# Substitutions in a nanobody against a HigB family toxin

The target is a type II toxin-antitoxin system HigB family toxin from Cyanophyceae.

Target sequence: MELIGQYQLRKDAAKYGDTHRTIEAWMRVVEEAEWSNITQVRKTYPSADYVKGRTVFNIKGNSYRLITVIDYSLQIIVYETFLTHAEYDKYQF

Starting nanobody (VHH), numbered sequentially along the chain: DVQLQASGGGSVQAGGSLRLSCVASQNISSFLYMGWYRQVPGSQRERVALISRKISFPAGSVEGRFTISRDNAKNSIYLQMNNLKPEDSAVYYCRARKDRSYWGQGTQVTVSS

All structures are modelled, and all binding effects are predicted from them rather than measured.

## L32Y

The L32Y mutant is predicted to underperform the template (the best design so far, here the starting nanobody). In CDR1, L32 packs against target G53, R54 and V69. Tyrosine keeps these contacts and adds a hydrogen bond to the target K52 backbone, but binder F57 loses target V78. The larger ring may shift the binder's seating.

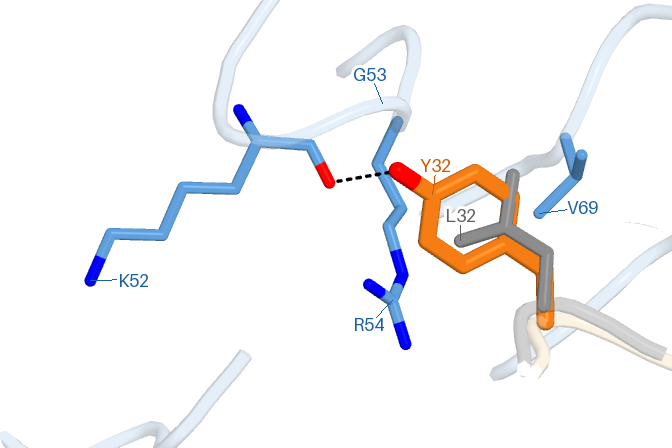
L32Y beside target K52, G53, R54 and V69, with the old side chain gray, the new one orange and target residues blue. Here and below, any dashes link polar atoms that lie close in one sampled model; the text follows the consensus of the predictions, so the two can differ.

## R53T

R53T produces weaker predicted binding. Although it lies near the like-charged target R54, binder R53 in CDR2 forms a salt bridge with target E80 and hydrogen bonds to Y91 and the Q92 backbone. Threonine makes no stable contact, probably because it is too short to reach these partners.

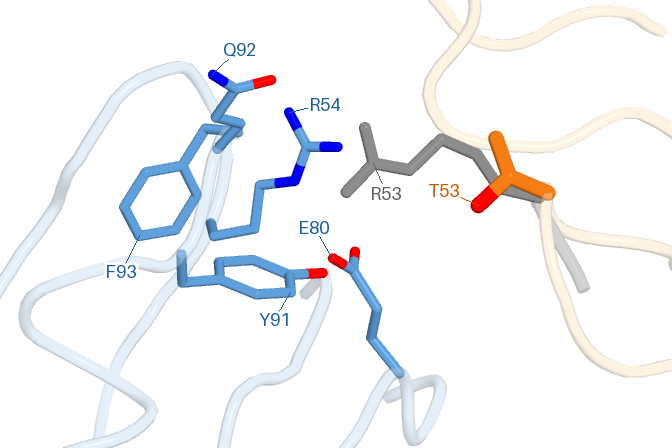
R53T with target R54, E80, Y91, Q92 and F93.

## L50P

For L50P, the model indicates severely impaired binding. L50 in CDR2 rests against target I4, whereas the mutant yields no reliable pose, so its contacts cannot be read. Proline lacks a backbone NH and restricts the chain, which could distort CDR2.

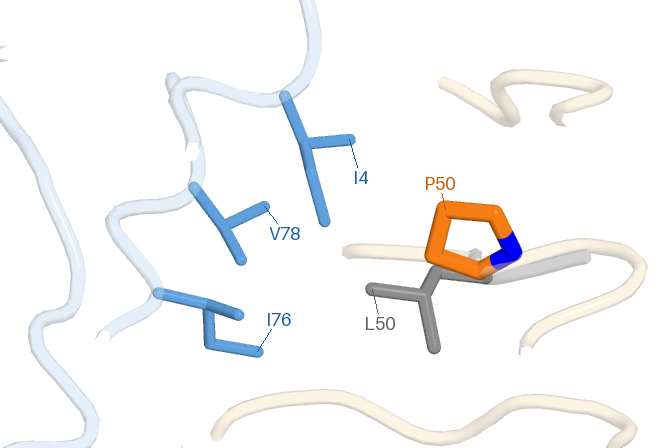
L50P with target I4, I76 and V78.

## F57Y

The F57Y mutant is predicted to bind more tightly than the template, and it becomes the new template. This CDR2 ring still packs against target I4, G5 and V78, and the residue now hydrogen-bonds to the target Y79 backbone. The added hydroxyl plausibly supplies a polar anchor at no cost in packing.

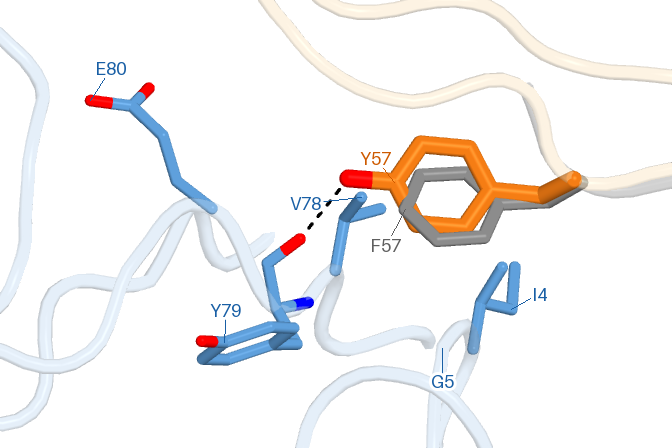
F57Y with target I4, G5, V78, Y79 and E80.

## L32A

L32A is predicted to be strongly affinity-reducing. Alanine retains target V69 but no longer reaches G53 or R54. Elsewhere, binder I55 loses target Y79, while binder R97 gains a hydrogen bond to the target I70 backbone. A methyl group seems too small for the surface that leucine covers.

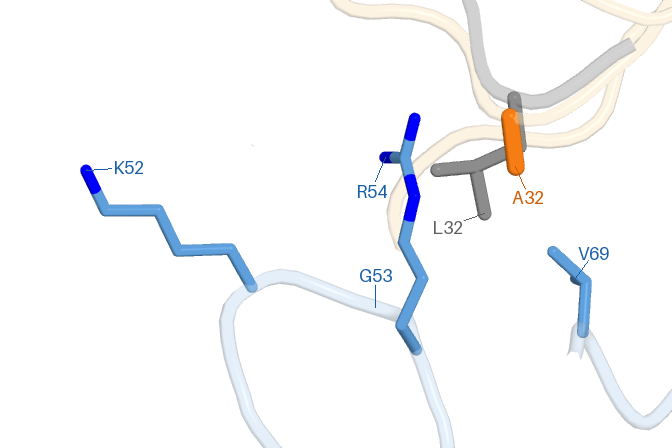
L32A with target K52, G53, R54 and V69.

## R53G

Carrying R53G, the binder is expected to attach much less firmly. The salt bridge and both hydrogen bonds of the arginine disappear, and binder I55 loses target Y79. Glycine may also loosen CDR2, which could explain a larger penalty than with threonine.

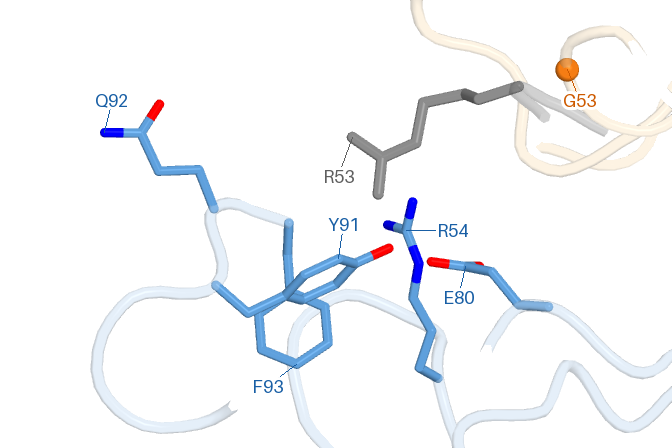
R53G with target R54, E80, Y91, Q92 and F93.

## L32Y on the F57Y template

In this background, L32Y is predicted to fall far short of the template. Tyrosine again adds a hydrogen bond to the target K52 backbone, and binder R97 gains one to the target I70 backbone. However, binder R53, I55 and Y57 lose their contacts with target Q92, Y79 and V78, respectively. Extra bulk in CDR1 appears to disturb CDR2.

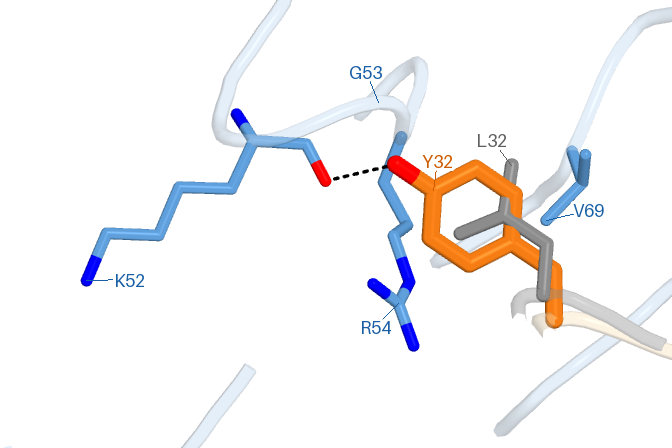
L32Y with target K52, G53, R54 and V69.

## Y33I

Y33I produces much weaker predicted binding. Y33 in CDR1 packs against target V69 and V78, and isoleucine touches the same pair, so the contacts do not explain the result. The β-branched shape may fit this site poorly.

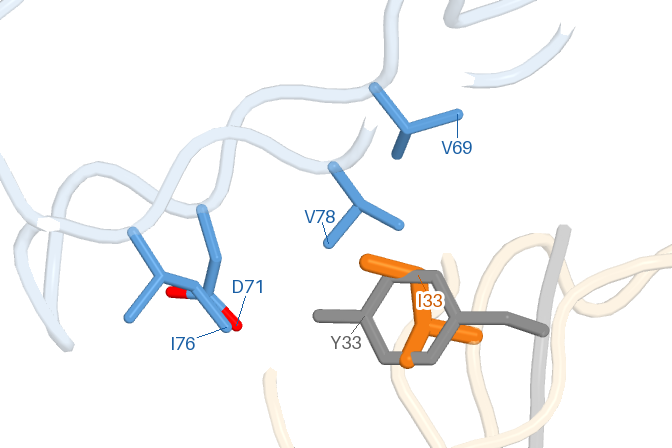
Y33I with target V69, D71, I76 and V78.

## R53P

The model indicates impaired binding for R53P. Like threonine and glycine, proline holds no lasting contact with the target. Losing the arginine's bonds to target E80, Y91 and Q92 is the likely common cause.

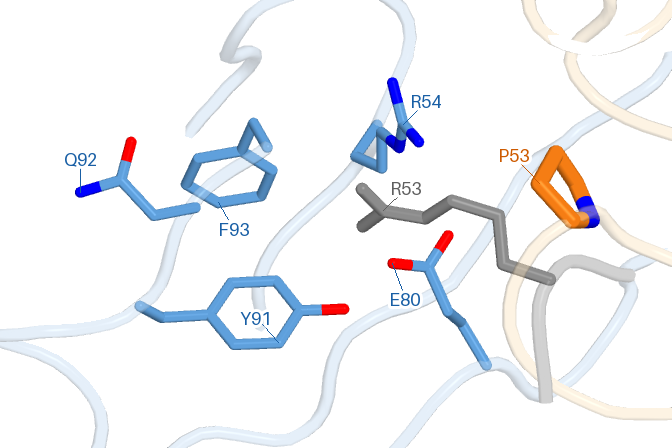
R53P with target R54, E80, Y91, Q92 and F93.

## R53W

The R53W mutant is predicted to bind less tightly than the template. Tryptophan packs against target E80 and Y91 and hydrogen-bonds to E80, but gives up the salt bridge and the bonds to Y91 and Q92. Binder K54 gains a salt bridge with target D12, while binder I55 loses target Y79. Size apparently cannot replace a flexible, positively charged side chain.

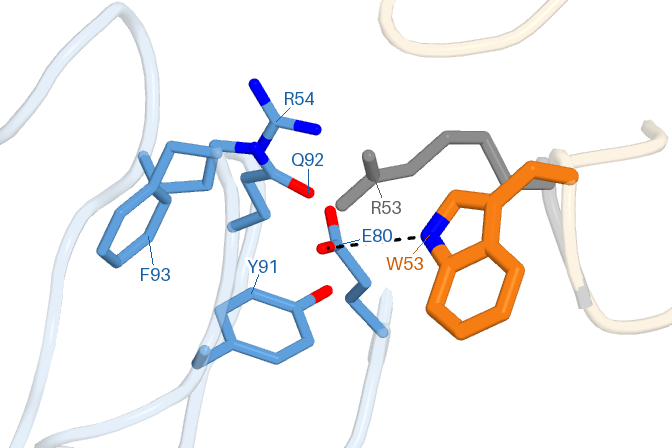
R53W with target R54, E80, Y91, Q92 and F93.

## I55N

I55N is predicted to be affinity-enhancing and joins F57Y in the template. I55 in CDR2 packs against target Q8 and Y79. Asparagine keeps Q8 and trades the Y79 contact for a hydrogen bond to the target E80 backbone, suggesting that this strand rewards a polar partner. Binder Y33 also gains a hydrogen bond to target D71, and binder K54 packs against target E80.

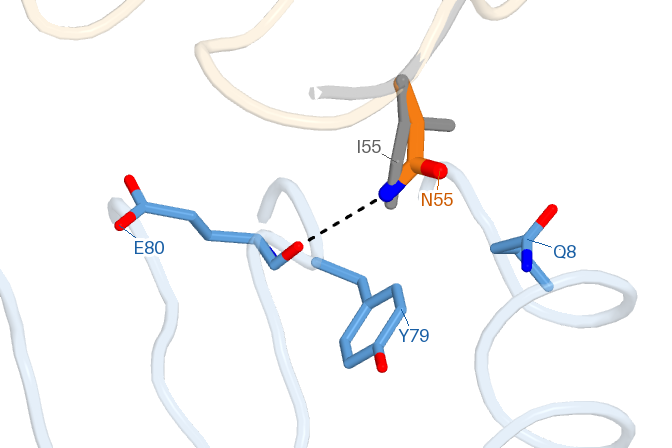
I55N with target Q8, Y79 and E80.

## S101N

Carrying S101N, the binder is expected to attach about as firmly as the template, and the substitution is not kept. S101 in CDR3 only grazes target D71, whereas asparagine hydrogen-bonds to it. Binder R95 and R97 already form salt bridges with this aspartate, so another partner may add little.

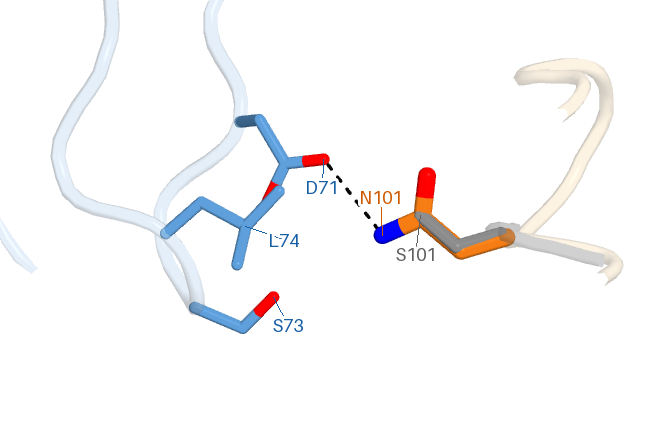
S101N with target D71, S73 and L74.

## L32Q

The L32Q mutant is predicted to underperform the template by a wide margin. Glutamine packs against target G53 and V69 and hydrogen-bonds to the G53 backbone, but loses target R54. The salt bridge from binder R97 to target D71 also breaks. With the alanine and tyrosine results, this suggests that the site needs a medium-sized nonpolar side chain.

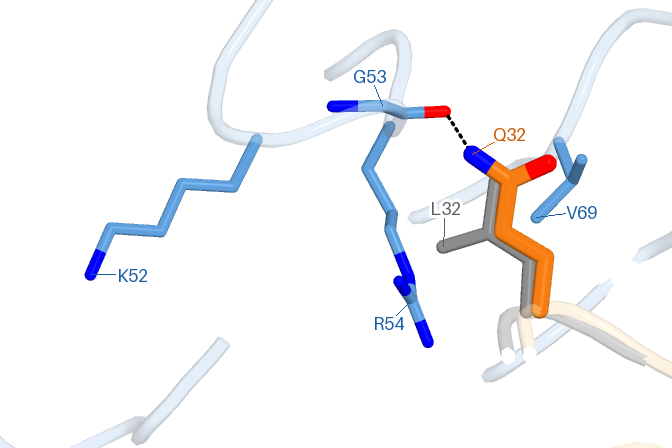
L32Q with target K52, G53, R54 and V69.

## Y33S

Y33S produces weaker predicted binding. Serine loses the packing against target V69 and V78 and the hydrogen bond to D71, probably through lack of reach. Binder L50 shifts from target I4 to V78, and binder R95 and R97 pick up target L74 and the I70 backbone, respectively, apparently without compensating.

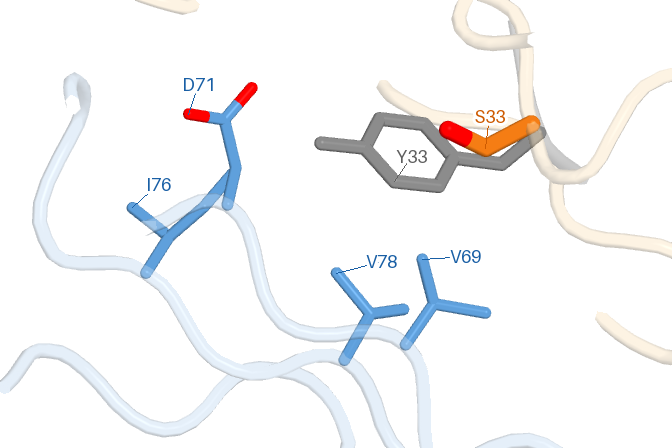
Y33S with target V69, D71, I76 and V78.

## S52I

The model indicates improved binding for S52I, which joins F57Y+I55N in the template. S52 in CDR2 merely brushes target Y79, whereas isoleucine packs against target V69, V78 and E80, plausibly filling an underused hydrophobic space. Binder L50 adds target V78 and binder Y57 adds target Q8 and Y79, although binder K54 loses target E80.

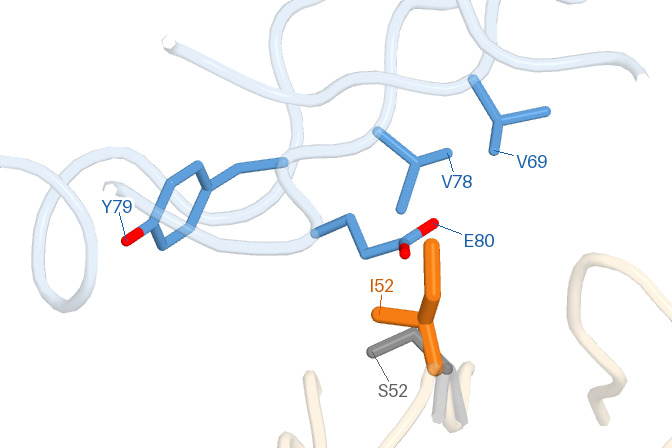
S52I with target V69, V78, Y79 and E80.

## Y33E

The Y33E mutant is expected to bind about as well as the template, which keeps Y33. Glutamate has only marginal contact with target V69 and V78, while binder R95 gains target L74 and binder R97 gains target D71 packing and an I70 backbone hydrogen bond. Binder I52 now covers both valines and may make the ring less necessary, although no mutant tests this directly.

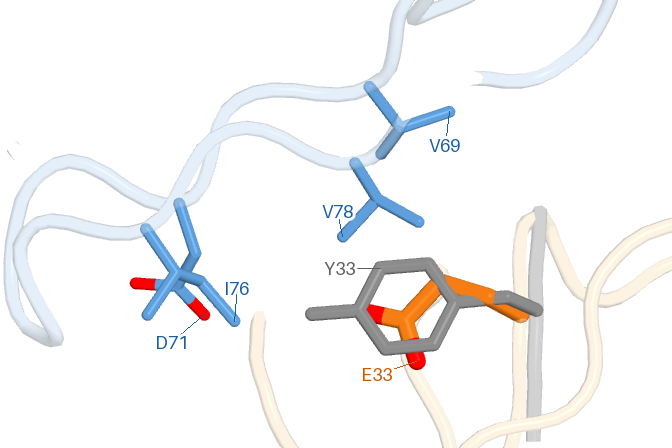
Y33E with target V69, D71, I76 and V78.

## R53K

R53K is predicted to be roughly affinity-neutral and is not carried forward. Lysine preserves the arginine's packing against target E80 and its hydrogen bond to the Q92 backbone, but lacks the E80 salt bridge and the Y91 hydrogen bond. Length and positive charge therefore seem to matter more than either of the lost bonds.

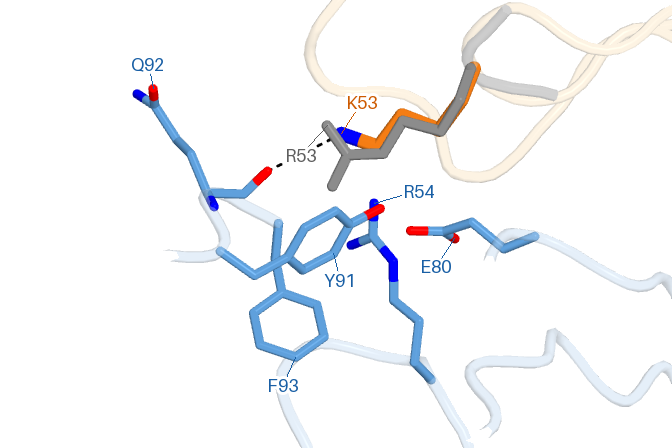
R53K with target R54, E80, Y91, Q92 and F93.

## Y57M

Carrying Y57M, the binder is expected to attach less firmly. Methionine still packs against target I4, G5 and Y79, but loses Q8, V78 and the Y79 backbone hydrogen bond. Given that phenylalanine also trails tyrosine, both the ring and its hydroxyl probably contribute.

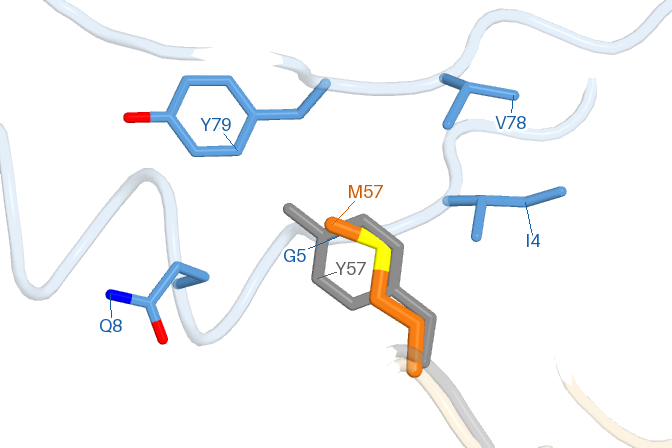
Y57M with target I4, G5, Q8, V78 and Y79.

## Final design and target preferences

The best design carries S52I+I55N+F57Y, all in CDR2. It is predicted to bind far better than the starting nanobody, and its interface is modelled with confidence.

Final sequence: DVQLQASGGGSVQAGGSLRLSCVASQNISSFLYMGWYRQVPGSQRERVALIIRKNSYPAGSVEGRFTISRDNAKNSIYLQMNNLKPEDSAVYYCRARKDRSYWGQGTQVTVSS

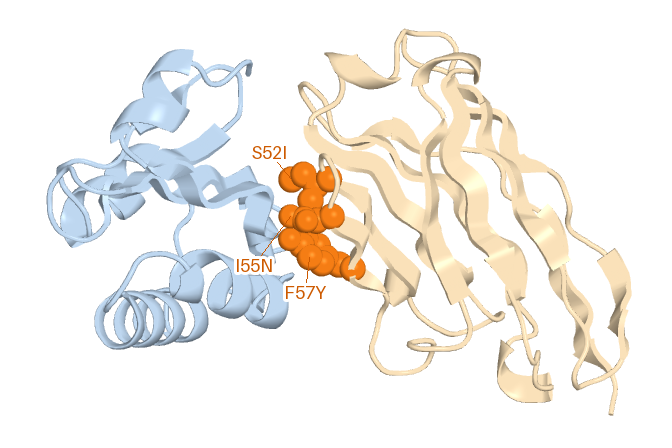
The final complex, with the target pale blue, the binder pale orange and the side chains that differ from the start as orange spheres.

The predictions favor a binder that covers the hydrophobic strand residues I4, V69 and V78 of the target and hydrogen-bonds to its backbone at Y79 and E80. On the binder, this means leucine at 32 and 50, isoleucine at 52, asparagine at 55 and tyrosine at 57. Position 53 favors a long, positively charged side chain near target E80 and Q92, either arginine or lysine. Position 33 suits tyrosine and tolerates glutamate in the final background. Salt bridges from framework R47 to target E2, and from CDR3 R95 and R97 to target D71, complete the interface, although these positions are not varied.

The predictions disfavor small, polar or aromatic replacements at binder position 32, isoleucine or serine at 33, proline at 50, uncharged residues at 53 and methionine at 57. New hydrogen bonds accompany predicted gains at 55 and 57, but bring no net benefit at 32 or 101, so each is best judged alongside the contacts it displaces or duplicates.